# Residue replacements in a minibinder against a HIT domain-containing protein

The target is a HIT domain-containing protein from Gammaproteobacteria.

Target sequence: MMSCSICQLTQKPNALFYRDDDIMIWHCADTTILGYLMIAPIRHIASYELLTGKELAQFSRLSQWTIRFLKNFDPAIEKIYMCSFNELTPHVHFHLFPRYDWMLDWPHIQDANNQIDAVKIFHHARENCIGPVDPQKINQLAEQFKRALSQENP

Starting binder: MRRRRSRRRREDDEDFRKQRREVYEDIRVILNFIQLNGADGSEEAMEMLEEFEEATEEKYKDNPRMMEFVNKLIKMVRAAIEALD

All structures and outcomes here are computed, so each verdict reflects a prediction rather than a measured affinity.

## R21M and L36K

The starting binder is the first reference. On its helix 1, Arg21 forms a salt bridge with target Glu127, and Leu36 rests against target Gln8 and Leu9. The variant is predicted to bind far more weakly and has no reliable pose. Methionine cannot keep the charge pair, and lysine brings charge to a nonpolar contact, so either could be responsible.

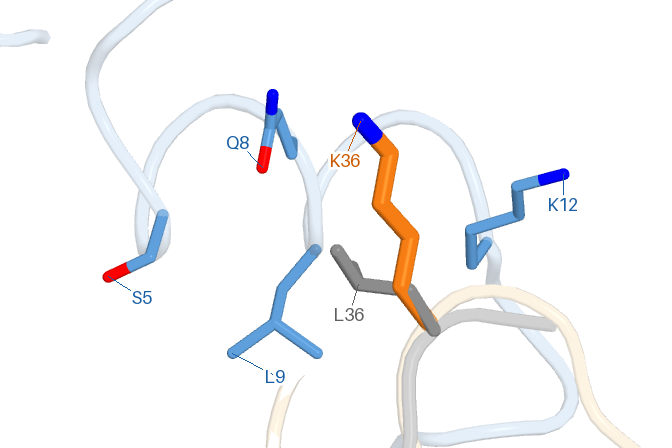
L36K overlaid on the reference pose near target Gln8, Leu9 and Lys12, with the old side chain gray, the new one orange and target residues blue. Dashes in these pictures mark polar contacts in a single prediction; some don't hold up in repeat predictions, and the text doesn't count them.

## Q35L and A80S

Binder Gln35, on helix 1, touches target Leu9 and Ala29 and hydrogen-bonds to the His27 backbone. Ala80, on binder helix 3, meets target Pro132 and Pro135. Computed binding drops sharply, and the binder's placement becomes uncertain. Leucine cannot make that hydrogen bond, while serine's hydroxyl may suit the proline rings poorly.

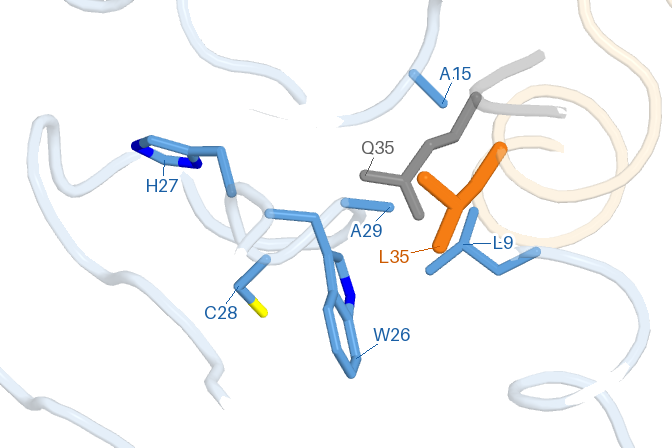
Q35L beside target Leu9, His27 and Ala29.

## R17K and V77P

Arg17, on binder helix 1, has no consistent partner, whereas Val77, on helix 3, touches target Pro132. This variant is inferior by the score, with no dependable pose. Proline is the likelier cause, since it lacks the backbone NH that a helix uses for hydrogen bonding, but it is not tested alone.

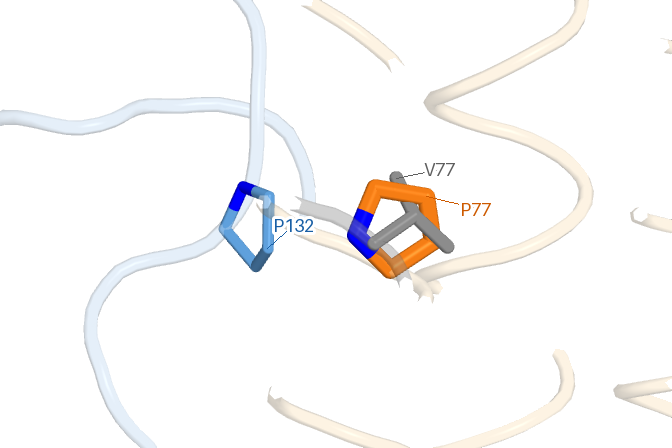
V77P overlaid on the reference pose beside target Pro132.

## L31N and P64A

Binder Leu31, on helix 1, lies against target Asp30, Gly131 and Pro132. Pro64, on binder helix 3, makes no lasting target contact. Predicted binding is much weaker, and the complex cannot be modelled with confidence. Leucine spans separate stretches of the target chain, a packing role that polar asparagine probably fills badly, although P64A may contribute.

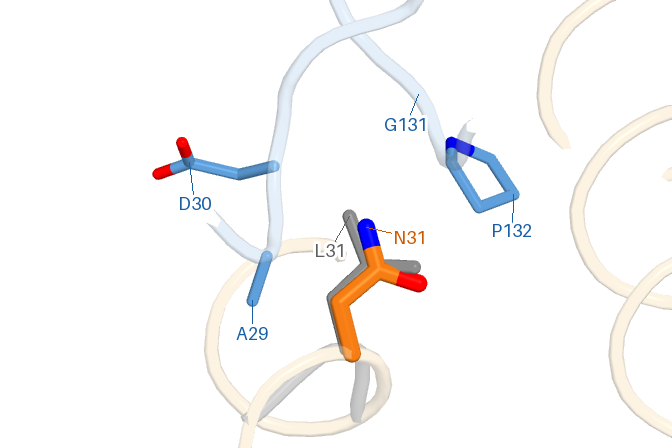
L31N overlaid on the reference pose near target Asp30, Gly131 and Pro132.

## R17H and L31F

The binder's unengaged Arg17 becomes histidine, and its Leu31, against target Asp30, Gly131 and Pro132, becomes phenylalanine. By the score, the result is far inferior, and no trustworthy pose emerges. Together with L31N, this suggests that the site needs leucine's shape as well as its nonpolar character, though both variants carry another replacement.

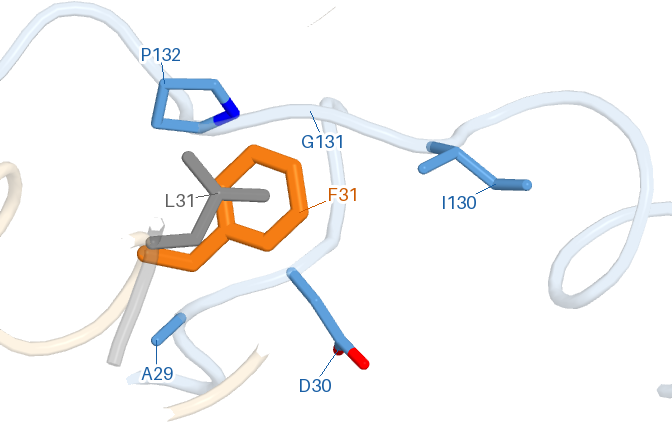
L31F among target Ala29, Asp30, Gly131 and Pro132.

## R20K and M76F

Arg20, on binder helix 1, hydrogen-bonds to target Asn128. Met76, on helix 3, only grazes target Thr32, Ile130, Gly131 and Pro132. Computed binding goes down steeply, leaving the new contacts unknown. A rigid ring might not fit where flexible methionine does, but this pair cannot separate that effect from the lysine's.

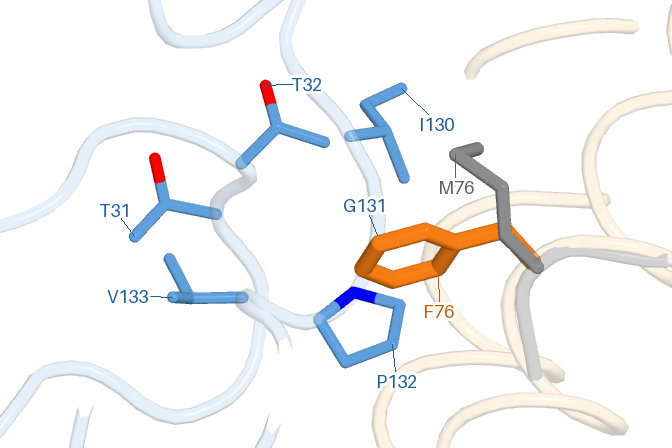
M76F overlaid on the reference pose near target Thr32, Ile130 and Pro132.

## I27V and M76L

Binder Ile27, on helix 1, lightly brushes target Ile130, part of the surface that binder Met76 also skims. The variant is predicted to bind much more weakly and cannot be placed reliably. No contacts are available to explain why such conservative replacements cost so much.

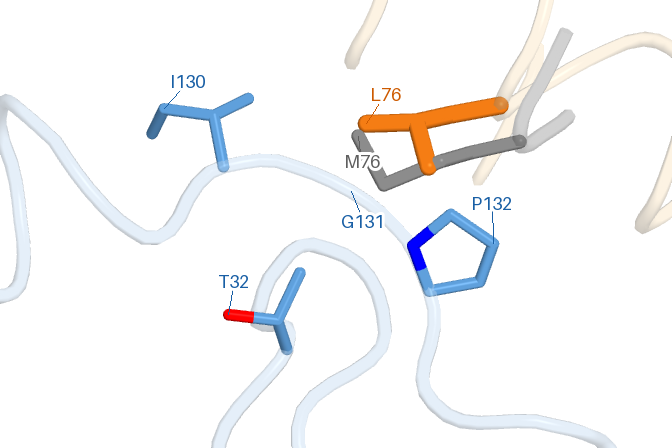
M76L near target Thr32, Ile130 and Pro132.

## Y24R and N32L

On binder helix 1, Tyr24 hydrogen-bonds to target Asp30 and Arg126 and lies against Asp30 and Ile130. Binder Asn32 just reaches target Ala29. Computed binding goes up, and this variant becomes the reference.

Binder Arg24 keeps the contact with target Ile130 and hydrogen-bonds to the Arg126 backbone, despite the neighbouring positive charge. Binder Leu32 only brushes target Ser5 and Ala29, and binder Leu84 leaves target Pro135. Arginine may fit because its long stem can pack while its tip donates hydrogen bonds, but the gain cannot be assigned to either replacement.

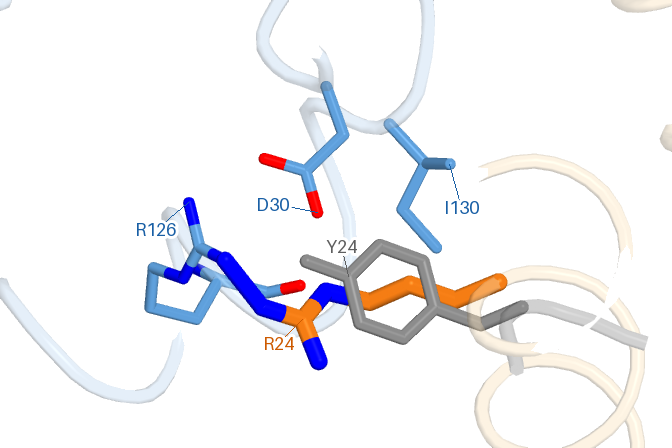
Y24R beside target Asp30, Arg126 and Ile130.

## R21Q and M76H

In the new reference, binder Arg21 pairs with target Glu127, and binder Met76 rests on target Thr32 and Pro132. The variant is inferior by the score. Gln21 finds no stable partner, and His76 scarcely reaches Pro132. Target Pro135 also trades binder Ala83 for Leu84. The lost salt bridge and looser packing at position 76 are both plausible causes.

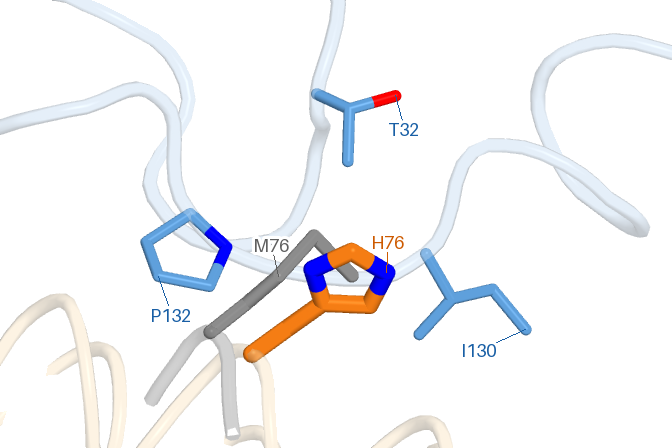
M76H near target Thr32, Ile130 and Pro132.

## A80Q

Binder Ala80 sets its methyl group against target Pro132 and Pro135. With glutamine there, predicted binding weakens. Gln80 retains only Pro132. Binder Met76 gains contact with target Gly131, but binder Gln35, Leu73 and Ala83 lose target Leu9, Ile130 and Pro135, respectively. These scattered losses suggest that the longer, polar side chain shifts how the whole binder sits.

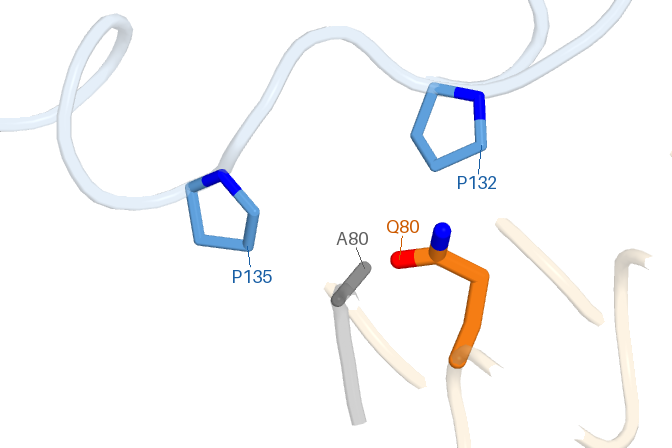
A80Q beside target Pro132 and Pro135.

## R20K

Binder Arg20 now hydrogen-bonds to target Asn128 and the Glu127 backbone. The lysine variant is predicted to bind more tightly and takes over as the reference. Lys20 keeps only the Asn128 bond, so the contacts do not explain the gain. The result points toward M76F as the problem in the earlier pairing, although the reference has changed since then.

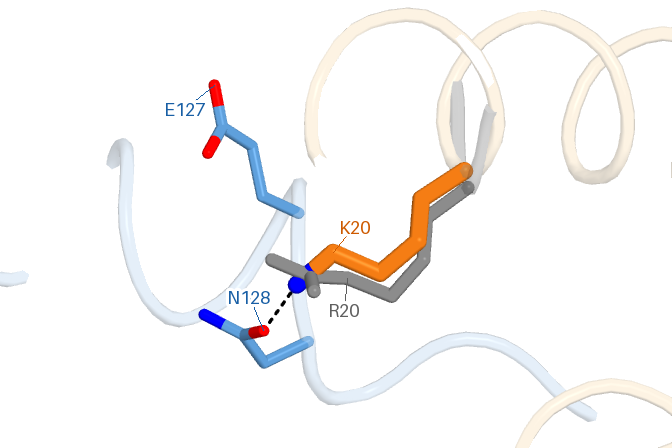
R20K beside target Glu127 and Asn128.

## I27V and M76I

Binder Ile27 is in marginal contact with target Ile130, and binder Met76 leans on target Thr32. This pair is superior by the score, and both replacements enter the reference.

Val27 has no persistent target contact, while Ile76 settles against target Ile130. The polar contacts also rearrange. Binder Lys20 leaves target Asn128 and takes over the Glu127 salt bridge from binder Arg21. Binder Arg28 exchanges its salt bridge with target Asp30 for hydrogen bonds to target Ser5 and Thr89.

Because I27V also accompanied the unfavorable M76L, isoleucine's branching near the backbone may suit position 76 particularly well. The references differ, however, so that comparison is only suggestive.

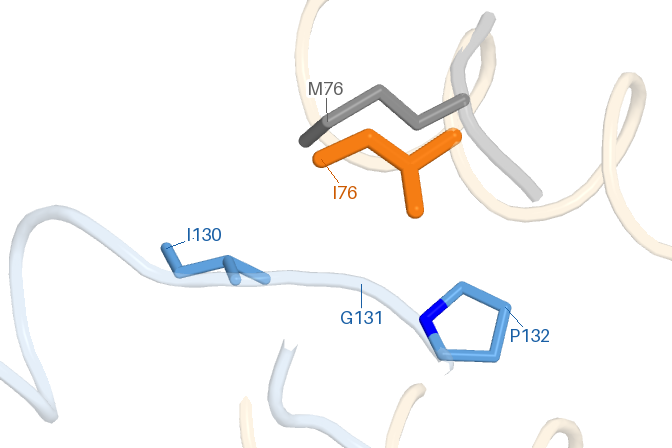
M76I near target Ile130, Gly131 and Pro132, with the previous binder overlaid on the new pose.

## L73V and V77T

On binder helix 3, Leu73 touches target Ile130, while Val77 no longer has a regular partner. Computed binding goes down. Val73 hardly reaches Ile130, and Thr77 remains unengaged. Binder Arg28 leaves target Ser5 and Thr89 and returns to Asp30, near the positive Arg126. Valine may be too short here, though threonine could also make the helix less stable.

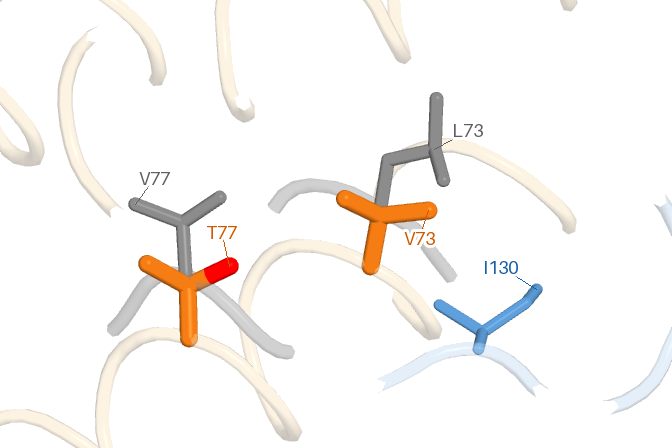
L73V and V77T with target Ile130.

## N37E and L73V

Asn37, on binder helix 1, hydrogen-bonds to target Lys12, and binder Leu73 lies against target Ile130. The variant is predicted to bind more weakly. Glu37 rests against Lys12 and forms a salt bridge with it, while Val73 again loses most of its contact with Ile130. The recurring L73V is the natural suspect, and any benefit from the new charge pair is too small to rescue the variant.

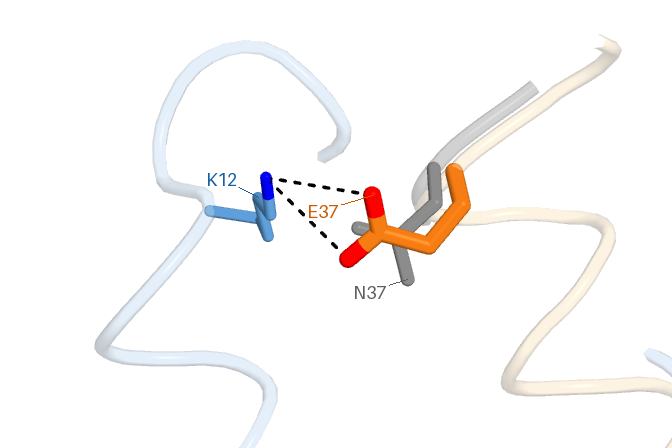
N37E beside target Lys12.

## E25S and I76F

Binder Glu25, on helix 1, touches target Leu88 and hydrogen-bonds to Thr89, while binder Ile76 meets target Ile130. The score rates this variant far inferior, and its pose is uncertain. Serine may be too short to reach glutamate's partners. Phenylalanine at position 76 again accompanies a large loss, which fits crowding by the ring without proving it.

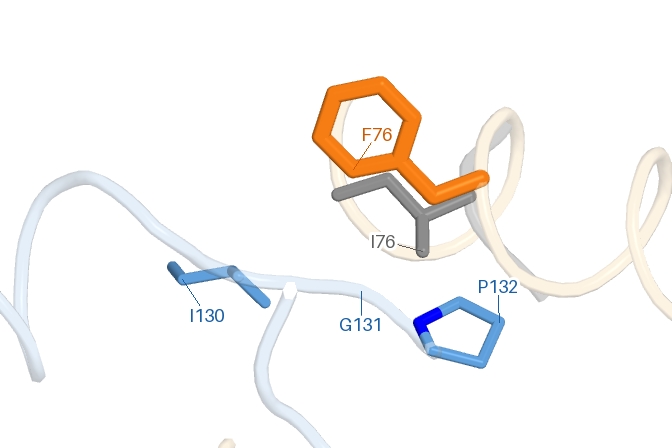
I76F overlaid on the reference pose near target Ile130, Gly131 and Pro132.

## R21Y and R24I

Binder Arg21 now rests on target Leu88. Binder Arg24 forms a salt bridge with target Asp30, bonds to the Arg126 backbone and touches Ile130. Computed binding falls a long way.

Tyr21 hydrogen-bonds to target His123 and Glu127, but Ile24 keeps only Ile130. Binder Arg28, Leu31 and Leu32 also lose target Ser5, Pro132 and Leu9, respectively. Removing Arg24's polar contacts plausibly loosens helix 1, though the tyrosine could also displace it.

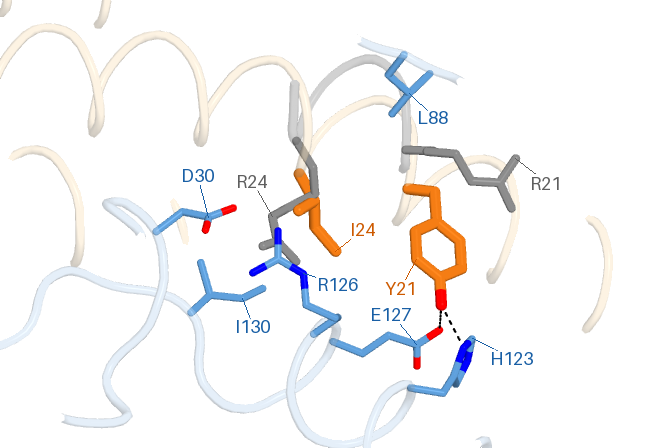
R21Y and R24I among target Asp30, Leu88, His123, Arg126, Glu127 and Ile130.

## R17S

Binder Arg17 still has no sustained contact with the target. Replacing it with serine leaves predicted binding essentially unchanged, and the reference is kept. Ser17 is equally unengaged, which suggests that the earlier losses involving R17K and R17H came mainly from their partner replacements.

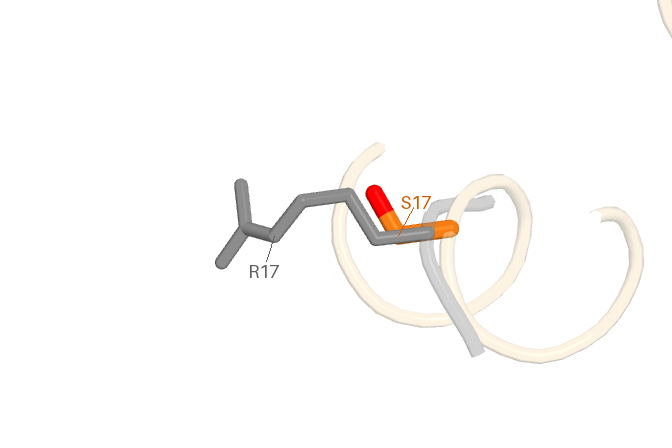
R17S, with no target residue near enough to be drawn.

## The final design and what the predictions favor

The best design carries R20K, Y24R, I27V, N32L and M76I. It is far superior to the start by the score, and its interface is predicted with confidence.

Final binder: MRRRRSRRRREDDEDFRKQKREVREDVRVILLFIQLNGADGSEEAMEMLEEFEEATEEKYKDNPRMMEFVNKLIKIVRAAIEALD

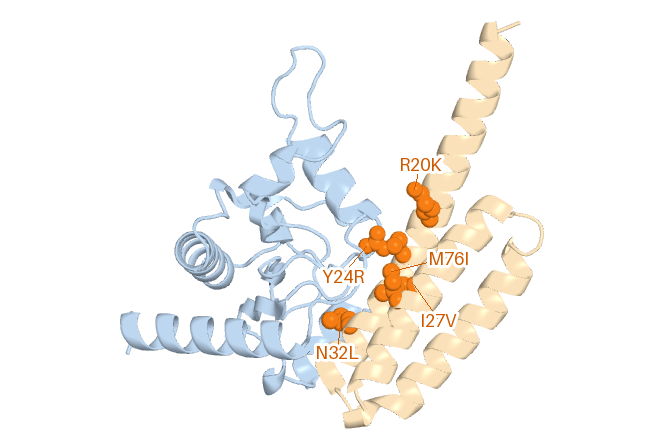
The final complex, with the target pale blue, the binder pale orange and the side chains that differ from the start as orange spheres.

On binder helix 1, the predictions favor a run of long, charged side chains: Lys20 for target Glu127, Arg24 for target Asp30 and the Arg126 backbone, and Arg21, Glu25 and Arg28 around target Ser5, Leu88 and Thr89. Further along, binder leucines 31, 32 and 36 cover a surface that includes target Leu9, Ala29 and Pro132. Beside them, the amides of binder Gln35 and Asn37 bond to the target's His27 backbone and Lys12, respectively.

On helix 3, they favor nonpolar side chains of particular shapes: Leu73 and Ile76 against target Ile130, and a small Ala80 against target Pro132. Binder position 17 appears tolerant.

The clearest replacement to avoid is glutamine at binder position 80. Paired replacements also argue, less directly, against aromatic rings at 31 or 76, asparagine at 31, leucine at 76, lysine at 36, valine at 73, proline at 77, and purely nonpolar side chains at 24 or 35.